# Minibinder mutations against the Clostridium ATP synthase epsilon chain

The target is the ATP synthase epsilon chain from Clostridium, possibly a single domain of it.

Target sequence: MSKTFKVSIIAPGKAPIKMEAERLTTLTKDGQIEFKANHAPIIVSTIPTSTLIVNGDKKEEVFTSSGIIYIKENELKFCCDAVERPTDIDLERAEKSKDRAEKRLKENKNIDVERAKRALARANARINIISVNH

Starting binder sequence: QTYDFDNLVTLRLEVEDLDDPDADTDRFWAVFSRGASPEQALVSALDPPARDIVDAALEKLFGSGPIVLEGEETVEVEVAGRRYRVTVREVQ

Folding the sequences together gives this model.
Amino acid sequence: MSKTFKVSIIAPGKAPIKMEAERLTTLTKDGQIEFKANHAPIIVSTIPTSTLIVNGDKKEEVFTSSGIIYIKENELKFCCDAVERPTDIDLERAEKSKDRAEKRLKENKNIDVERAKRALARANARINIISVNH
Amino acid sequence: QTYDFDNLVTLRLEVEDLDDPDADTDRFWAVFSRGASPEQALVSALDPPARDIVDAALEKLFGSGPIVLEGEETVEVEVAGRRYRVTVREVQ
């Protein structure tokens, strides 16, 4: 059995992020989920979170937006709307996005409410990964 | 839902809200087995309005038949009284 599996994280406008991992932890609507090497083929939907990728002593946290994970042949492909390292996140911009989404949800009744909620979830996940002090 | 993992197709969908010009473009992914119908796709959007938009777009592009995409396709759909422009492309 392999100790590690290949990870490819794909988002629009970014070069794919590729690495080897022993574990990958992320978030679904049903809660946190963790993948290890030699997992059976599976497809799951994800929601915005910090995704943790571990290989030995190396730990990497990245912001991942909504997406789909699928696994085959000991390779995990994570297709998401956005992927950002904590060092690449603009905190001021994320806070403004949060405030805008909150205002739209509170005061504007003629909007796509679920779209505004998704924007809020992305902003909160971005802010949270930075505040954990990487 | 059973998937043929040797024949998966990945689509990227970009959704513009035509009734809210200040809204950012929304993005979704769909994964399905080649030859499957649109309702068998796993979509990254889990809320009913977003899923309805994706389903309407795939239905308009492909009907109930197999999803076969050549390049990038764009359609307009209406869901819950709102108009959307959906651009779809296959990702390798």

All structures and binding outcomes here are computer predictions, with designs compared by a model's rating of the interface rather than by measurement.

## Design 1: D to E at position 24

Changing D to E at position 24, in the binder's second strand, leaves predicted binding about level. Both residues form a backbone hydrogen bond with target R115, and the longer glutamate adds salt bridges to target R100 and R122. These bring no evident advantage, so the starting sequence remains the baseline.

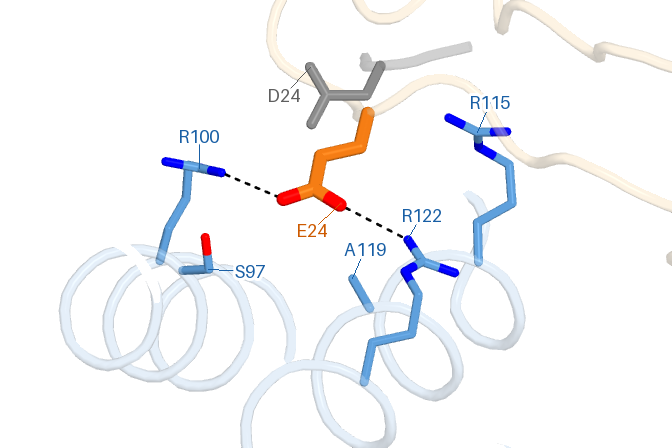
D to E at position 24, with the old side chain gray, the new one orange, and target S97, R100, R115, A119 and R122 blue. Each close-up shows one of several predicted models, with close polar atoms joined by dashes; the text goes by what most predictions agree on, which may be fewer bonds.

## Design 2: T to Y at position 10

The calculation is indifferent to T to Y at position 10, in the first strand. Threonine only grazes target Y70 and C79, while the larger tyrosine rests against C79. Binder F5 rearranges its contacts and binder L42 loses target V44, which may offset the added packing. T10 stays.

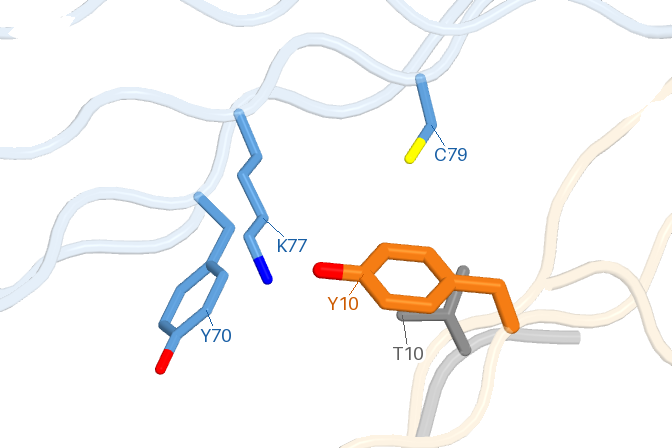
T to Y at position 10, beside target Y70, K77 and C79.

## Design 3: D to L at position 24

With D to L at position 24, the design ties with the baseline and is set aside. The backbone hydrogen bond to target R115 gives way to a marginal contact. Neither that bond nor the negative charge appears essential in this background.

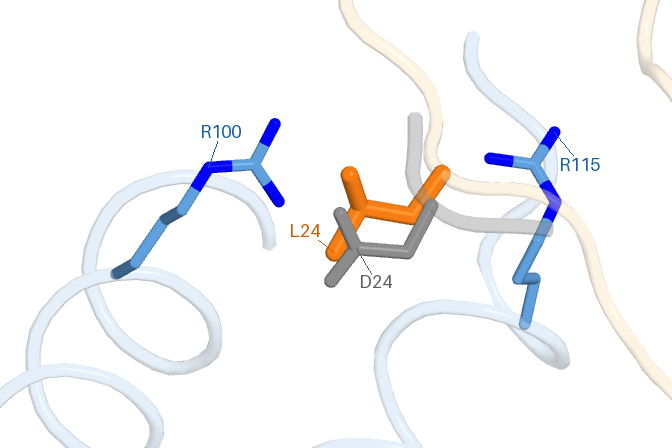
D to L at position 24, with target R100 and R115.

## Design 4: Y to V at position 3

Mutating Y to V at position 3, in the N-terminal loop, makes no appreciable difference to the score. The tyrosine lies against target I43, which the short valine scarcely reaches. Binder F5, L8 and L42 also cover I43, perhaps making the ring dispensable. The baseline keeps Y3.

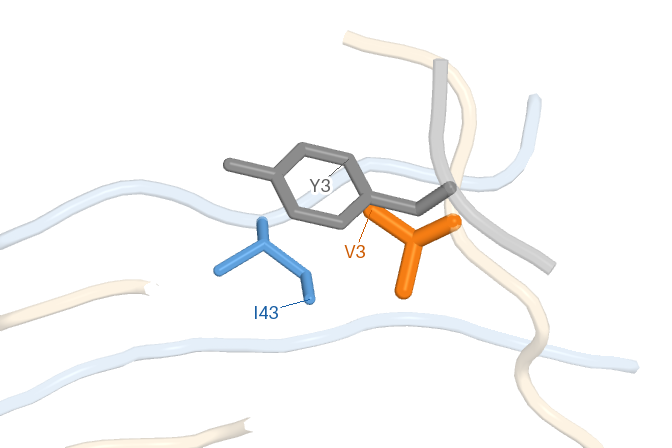
Y to V at position 3, next to target I43.

## Design 5: D to E at position 26

D to E at position 26, in the second strand, is predicted to leave binding essentially unchanged. Glutamate preserves the salt bridges to target R115 and R118 and adds one to R122. In a possible trade-off, packing is lost between binder F28 and target R118, and between binder D47 and target E114. D26 is retained.

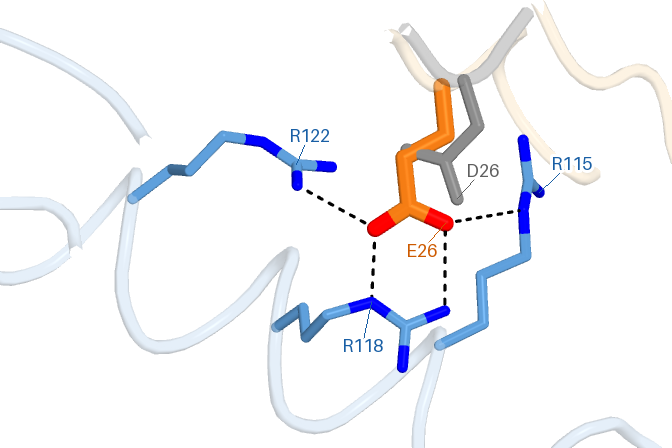
D to E at position 26, with target R115, R118 and R122.

## Design 6: A to W at position 30

A to W at position 30, also in the second strand, is neither favored nor disfavored. Alanine brushes target I68, whereas tryptophan finds no stable contact with the target. Extra hydrophobic bulk presumably offers little without a surface to bury it against, and the mutation is dropped.

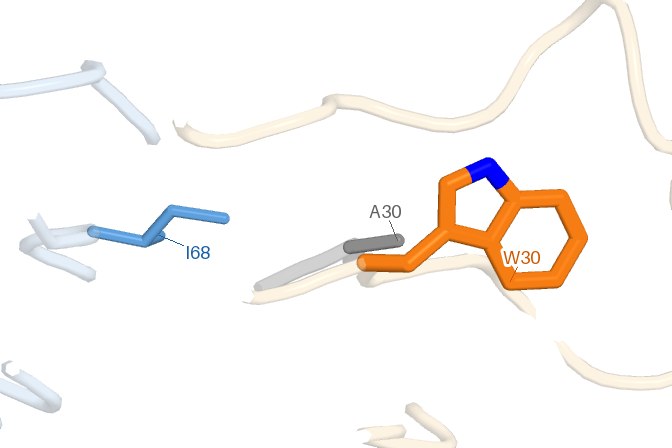
A to W at position 30, with target I68.

## Design 7: Y to H at position 84

Y to H at position 84, in the fourth strand, is predicted to boost binding. Tyrosine hydrogen-bonds to target D112, while the smaller histidine only skims D112 and R115.

Elsewhere, binder V15 gains a backbone hydrogen bond to target R115, and binder R12 a salt bridge to target D81. Against that, binder L46 and P49 lose some packing, and binder D26 approaches the like-charged target D112. The benefit may come from the strands settling differently, since the contacts of H84 itself do not explain it. This design becomes the baseline.

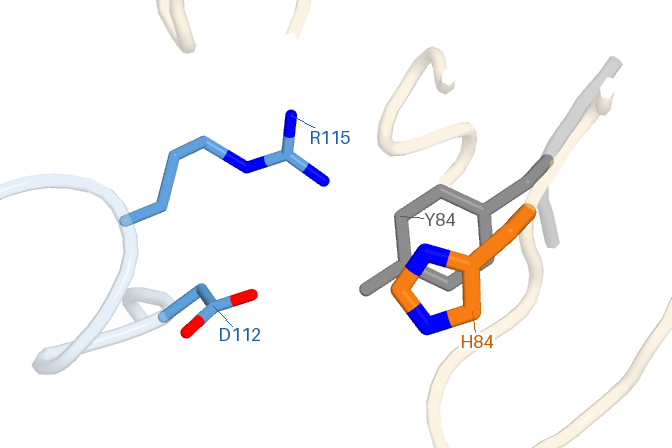
Y to H at position 84, near target D112 and R115.

## Design 8: L to I at position 8

The calculation disfavors L to I at position 8, in the first strand. Leucine touches both target I43 and Y70, but isoleucine holds only Y70. The two are similarly hydrophobic, so shape is the likely cause: isoleucine branches nearer the backbone and may span this patch less well. L8 stays.

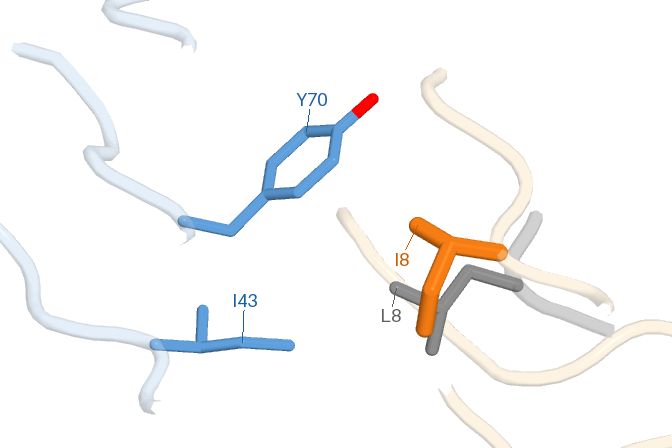
L to I at position 8, with target I43 and Y70.

## Design 9: L to F at position 42

L to F at position 42, in a binder loop, gives a design that is superior by the score. In the baseline, leucine sits against target I43 and V44. Phenylalanine keeps both and extends to target S45 and I68. Its broad ring plausibly suits this largely nonpolar strand surface, although some other contacts lapse, including that of binder L8 with target I43. F42 joins H84 in the baseline.

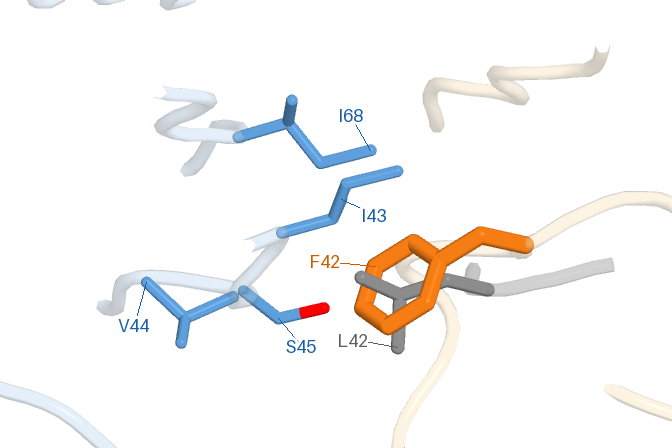
L to F at position 42, with target I43, V44, S45 and I68.

## Design 10: T to L at position 10

Predicted binding holds steady after T to L at position 10. In the current baseline, threonine hydrogen-bonds to target Y70. Leucine exchanges that bond for packing against target C79, and binder V31 also loses its contact with Y70. As with tyrosine, reaching C79 yields no net gain, so T10 remains.

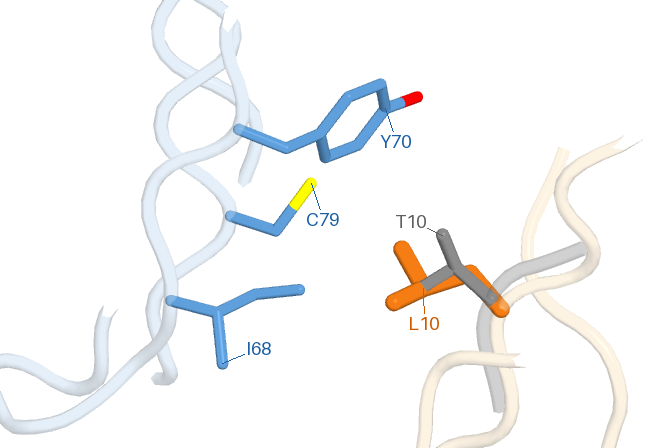
T to L at position 10, alongside target I68, Y70 and C79.

## Design 11: R to L at position 12

R to L at position 12, in the first strand, is favored by the calculation. Leucine maintains the packing against target P12 but gives up the salt bridge to target D81. Binder R27 now contacts P12 and hydrogen-bonds to the D81 backbone, while binder D26 pairs with target R122 and is no longer close to target D112.

A compact nonpolar side chain may suit the proline while leaving room for binder R27. L12 is carried forward.

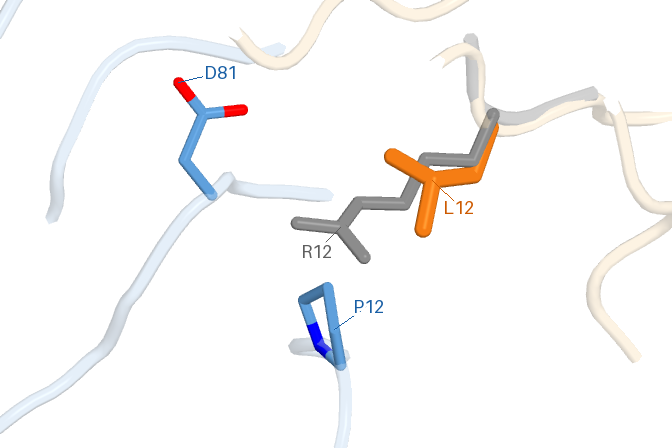
R to L at position 12, near target P12 and D81.

## Design 12: F to K at position 42

F to K at position 42 scores on a par with the baseline. Lysine still lies against target I43 and V44, probably through its long hydrocarbon stem, but loses S45 and I68. Compensation may come from binder L8 regaining target I43 and binder V43 forming a backbone hydrogen bond to target S45. The baseline keeps F42.

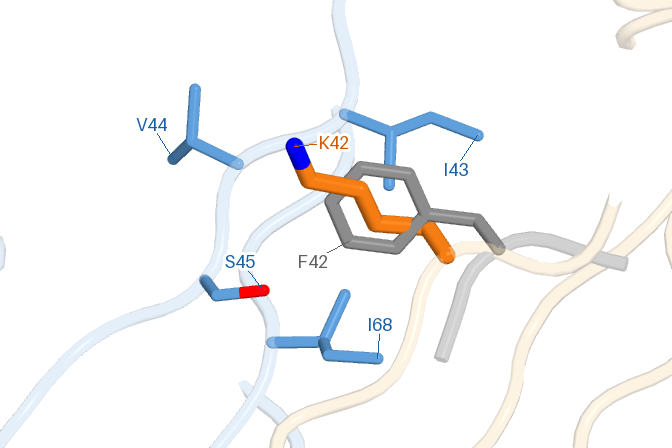
F to K at position 42, beside target I43, V44, S45 and I68.

## Design 13: D to E at position 24

Made on a baseline that now carries L12, F42 and H84, D to E at position 24 is predicted to boost binding. Here aspartate has salt bridges to target R100 and R122 and a backbone hydrogen bond to target R115. Glutamate keeps only the R122 bridge, while neighboring binder A23 settles against R115.

That new packing may help, though the contacts do not fully explain the gain. The same mutation is neutral in design 1, suggesting that its effect depends on the rest of the binder. E24 enters the baseline.

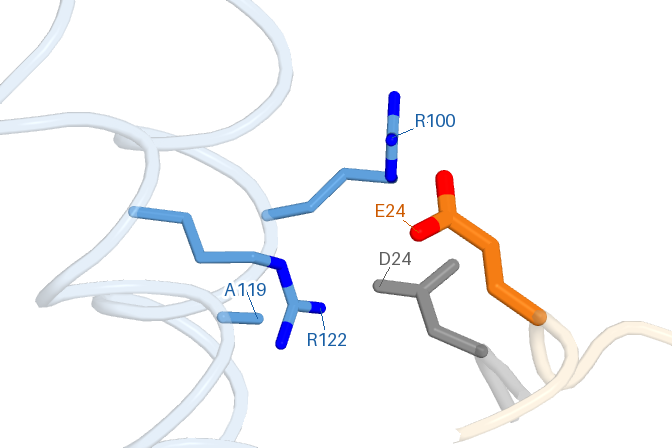
D to E at position 24, with target R100, A119 and R122.

## Design 14: F to Q at position 42

The design with F to Q at position 42 is inferior by the score. Glutamine retains target I43 and I68 and hydrogen-bonds to S45, but loses target V44, which leucine, phenylalanine and lysine all contact. The surrounding shifts resemble those with lysine, so the polar amide may be a poor substitute for nonpolar cover over V44. F42 stays.

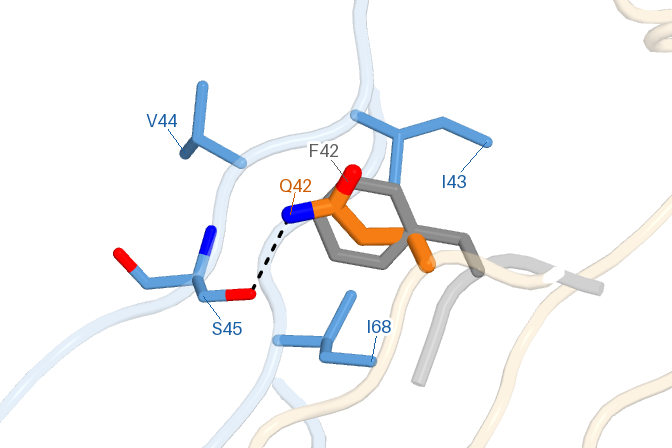
F to Q at position 42, with target I43, V44, S45 and I68.

## Design 15: V to L at position 43

V to L at position 43, in a binder loop, has no clear effect on predicted binding. Either side chain makes only glancing contact with target S45 and I68, so the extra carbon seems to add nothing. Binder A23 loses its packing against target R115. The mutation is not adopted.

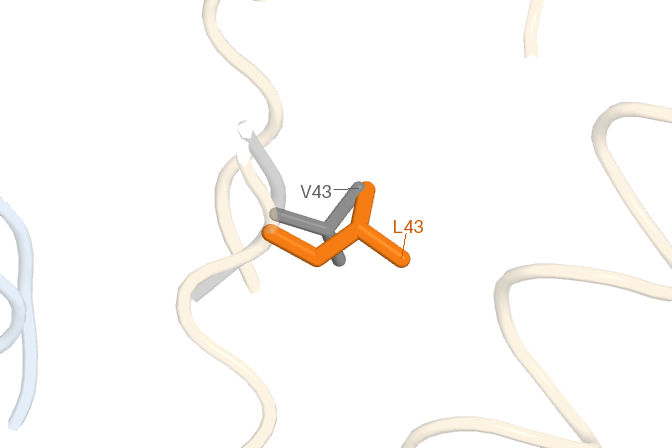
V to L at position 43, with no target residue near enough to be drawn.

## Design 16: Q to Y at position 92

Q to Y at position 92, the binder's C-terminus, is predicted to diminish binding. Q92 makes a backbone hydrogen bond to target K77, whereas tyrosine lacks it and only grazes target I10. Binder A23 also leaves target R115, but that loss is tolerated in design 15, making the missing hydrogen bond the likelier cause. Q92 is kept.

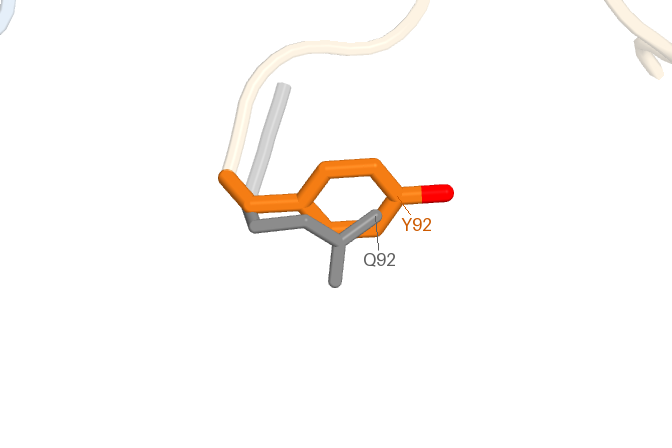
Q to Y at position 92, with no target residue within drawing range.

## The final baseline

Design 13 is the best overall, combining R to L at position 12, D to E at position 24, L to F at position 42 and Y to H at position 84. It is far superior to the starting binder by the score, and its interface is predicted with confidence.

Final sequence: QTYDFDNLVTLLLEVEDLDDPDAETDRFWAVFSRGASPEQAFVSALDPPARDIVDAALEKLFGSGPIVLEGEETVEVEVAGRRHRVTVREVQ

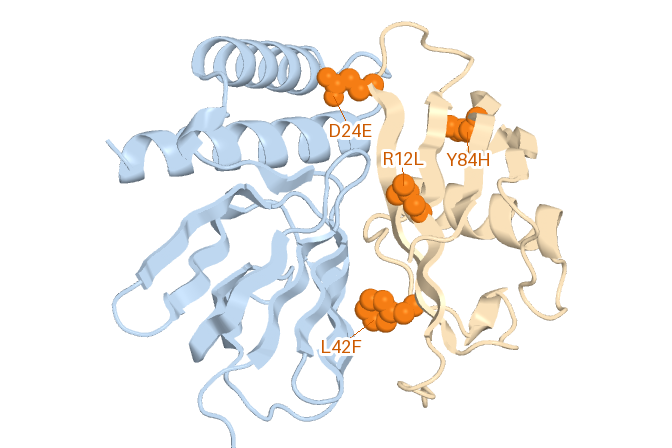
The whole final complex, with the target pale blue, the binder pale orange, and side chains that differ from the start as orange spheres.

## What the predictions favor against this target

The predictions favor nonpolar cover over the target's strands and adjoining loops. Binder F5 and F42 share the target stretch from P41 to S45, while binder L8, W29 and V31 together cover target I68, Y70, C79 and C80. At binder position 42, phenylalanine is preferred to leucine or glutamine, though lysine is tolerated. Leucine is preferred to arginine at position 12, facing target P12.

The target's helical arginines R115, R118 and R122 are met by acidic binder residues D17, E24, D26 and D47. Either acid serves at position 26, and glutamate is favored at position 24 only in the later background. Near target D112, the calculation prefers histidine to tyrosine at binder position 84.

Extra salt bridges alone do not reliably improve predicted binding, nor does added bulk at binder positions 10, 30 and 43. The changes to avoid, by the calculation, are isoleucine at position 8, glutamine at position 42 and tyrosine at position 92, each of which gives up an existing contact with the target.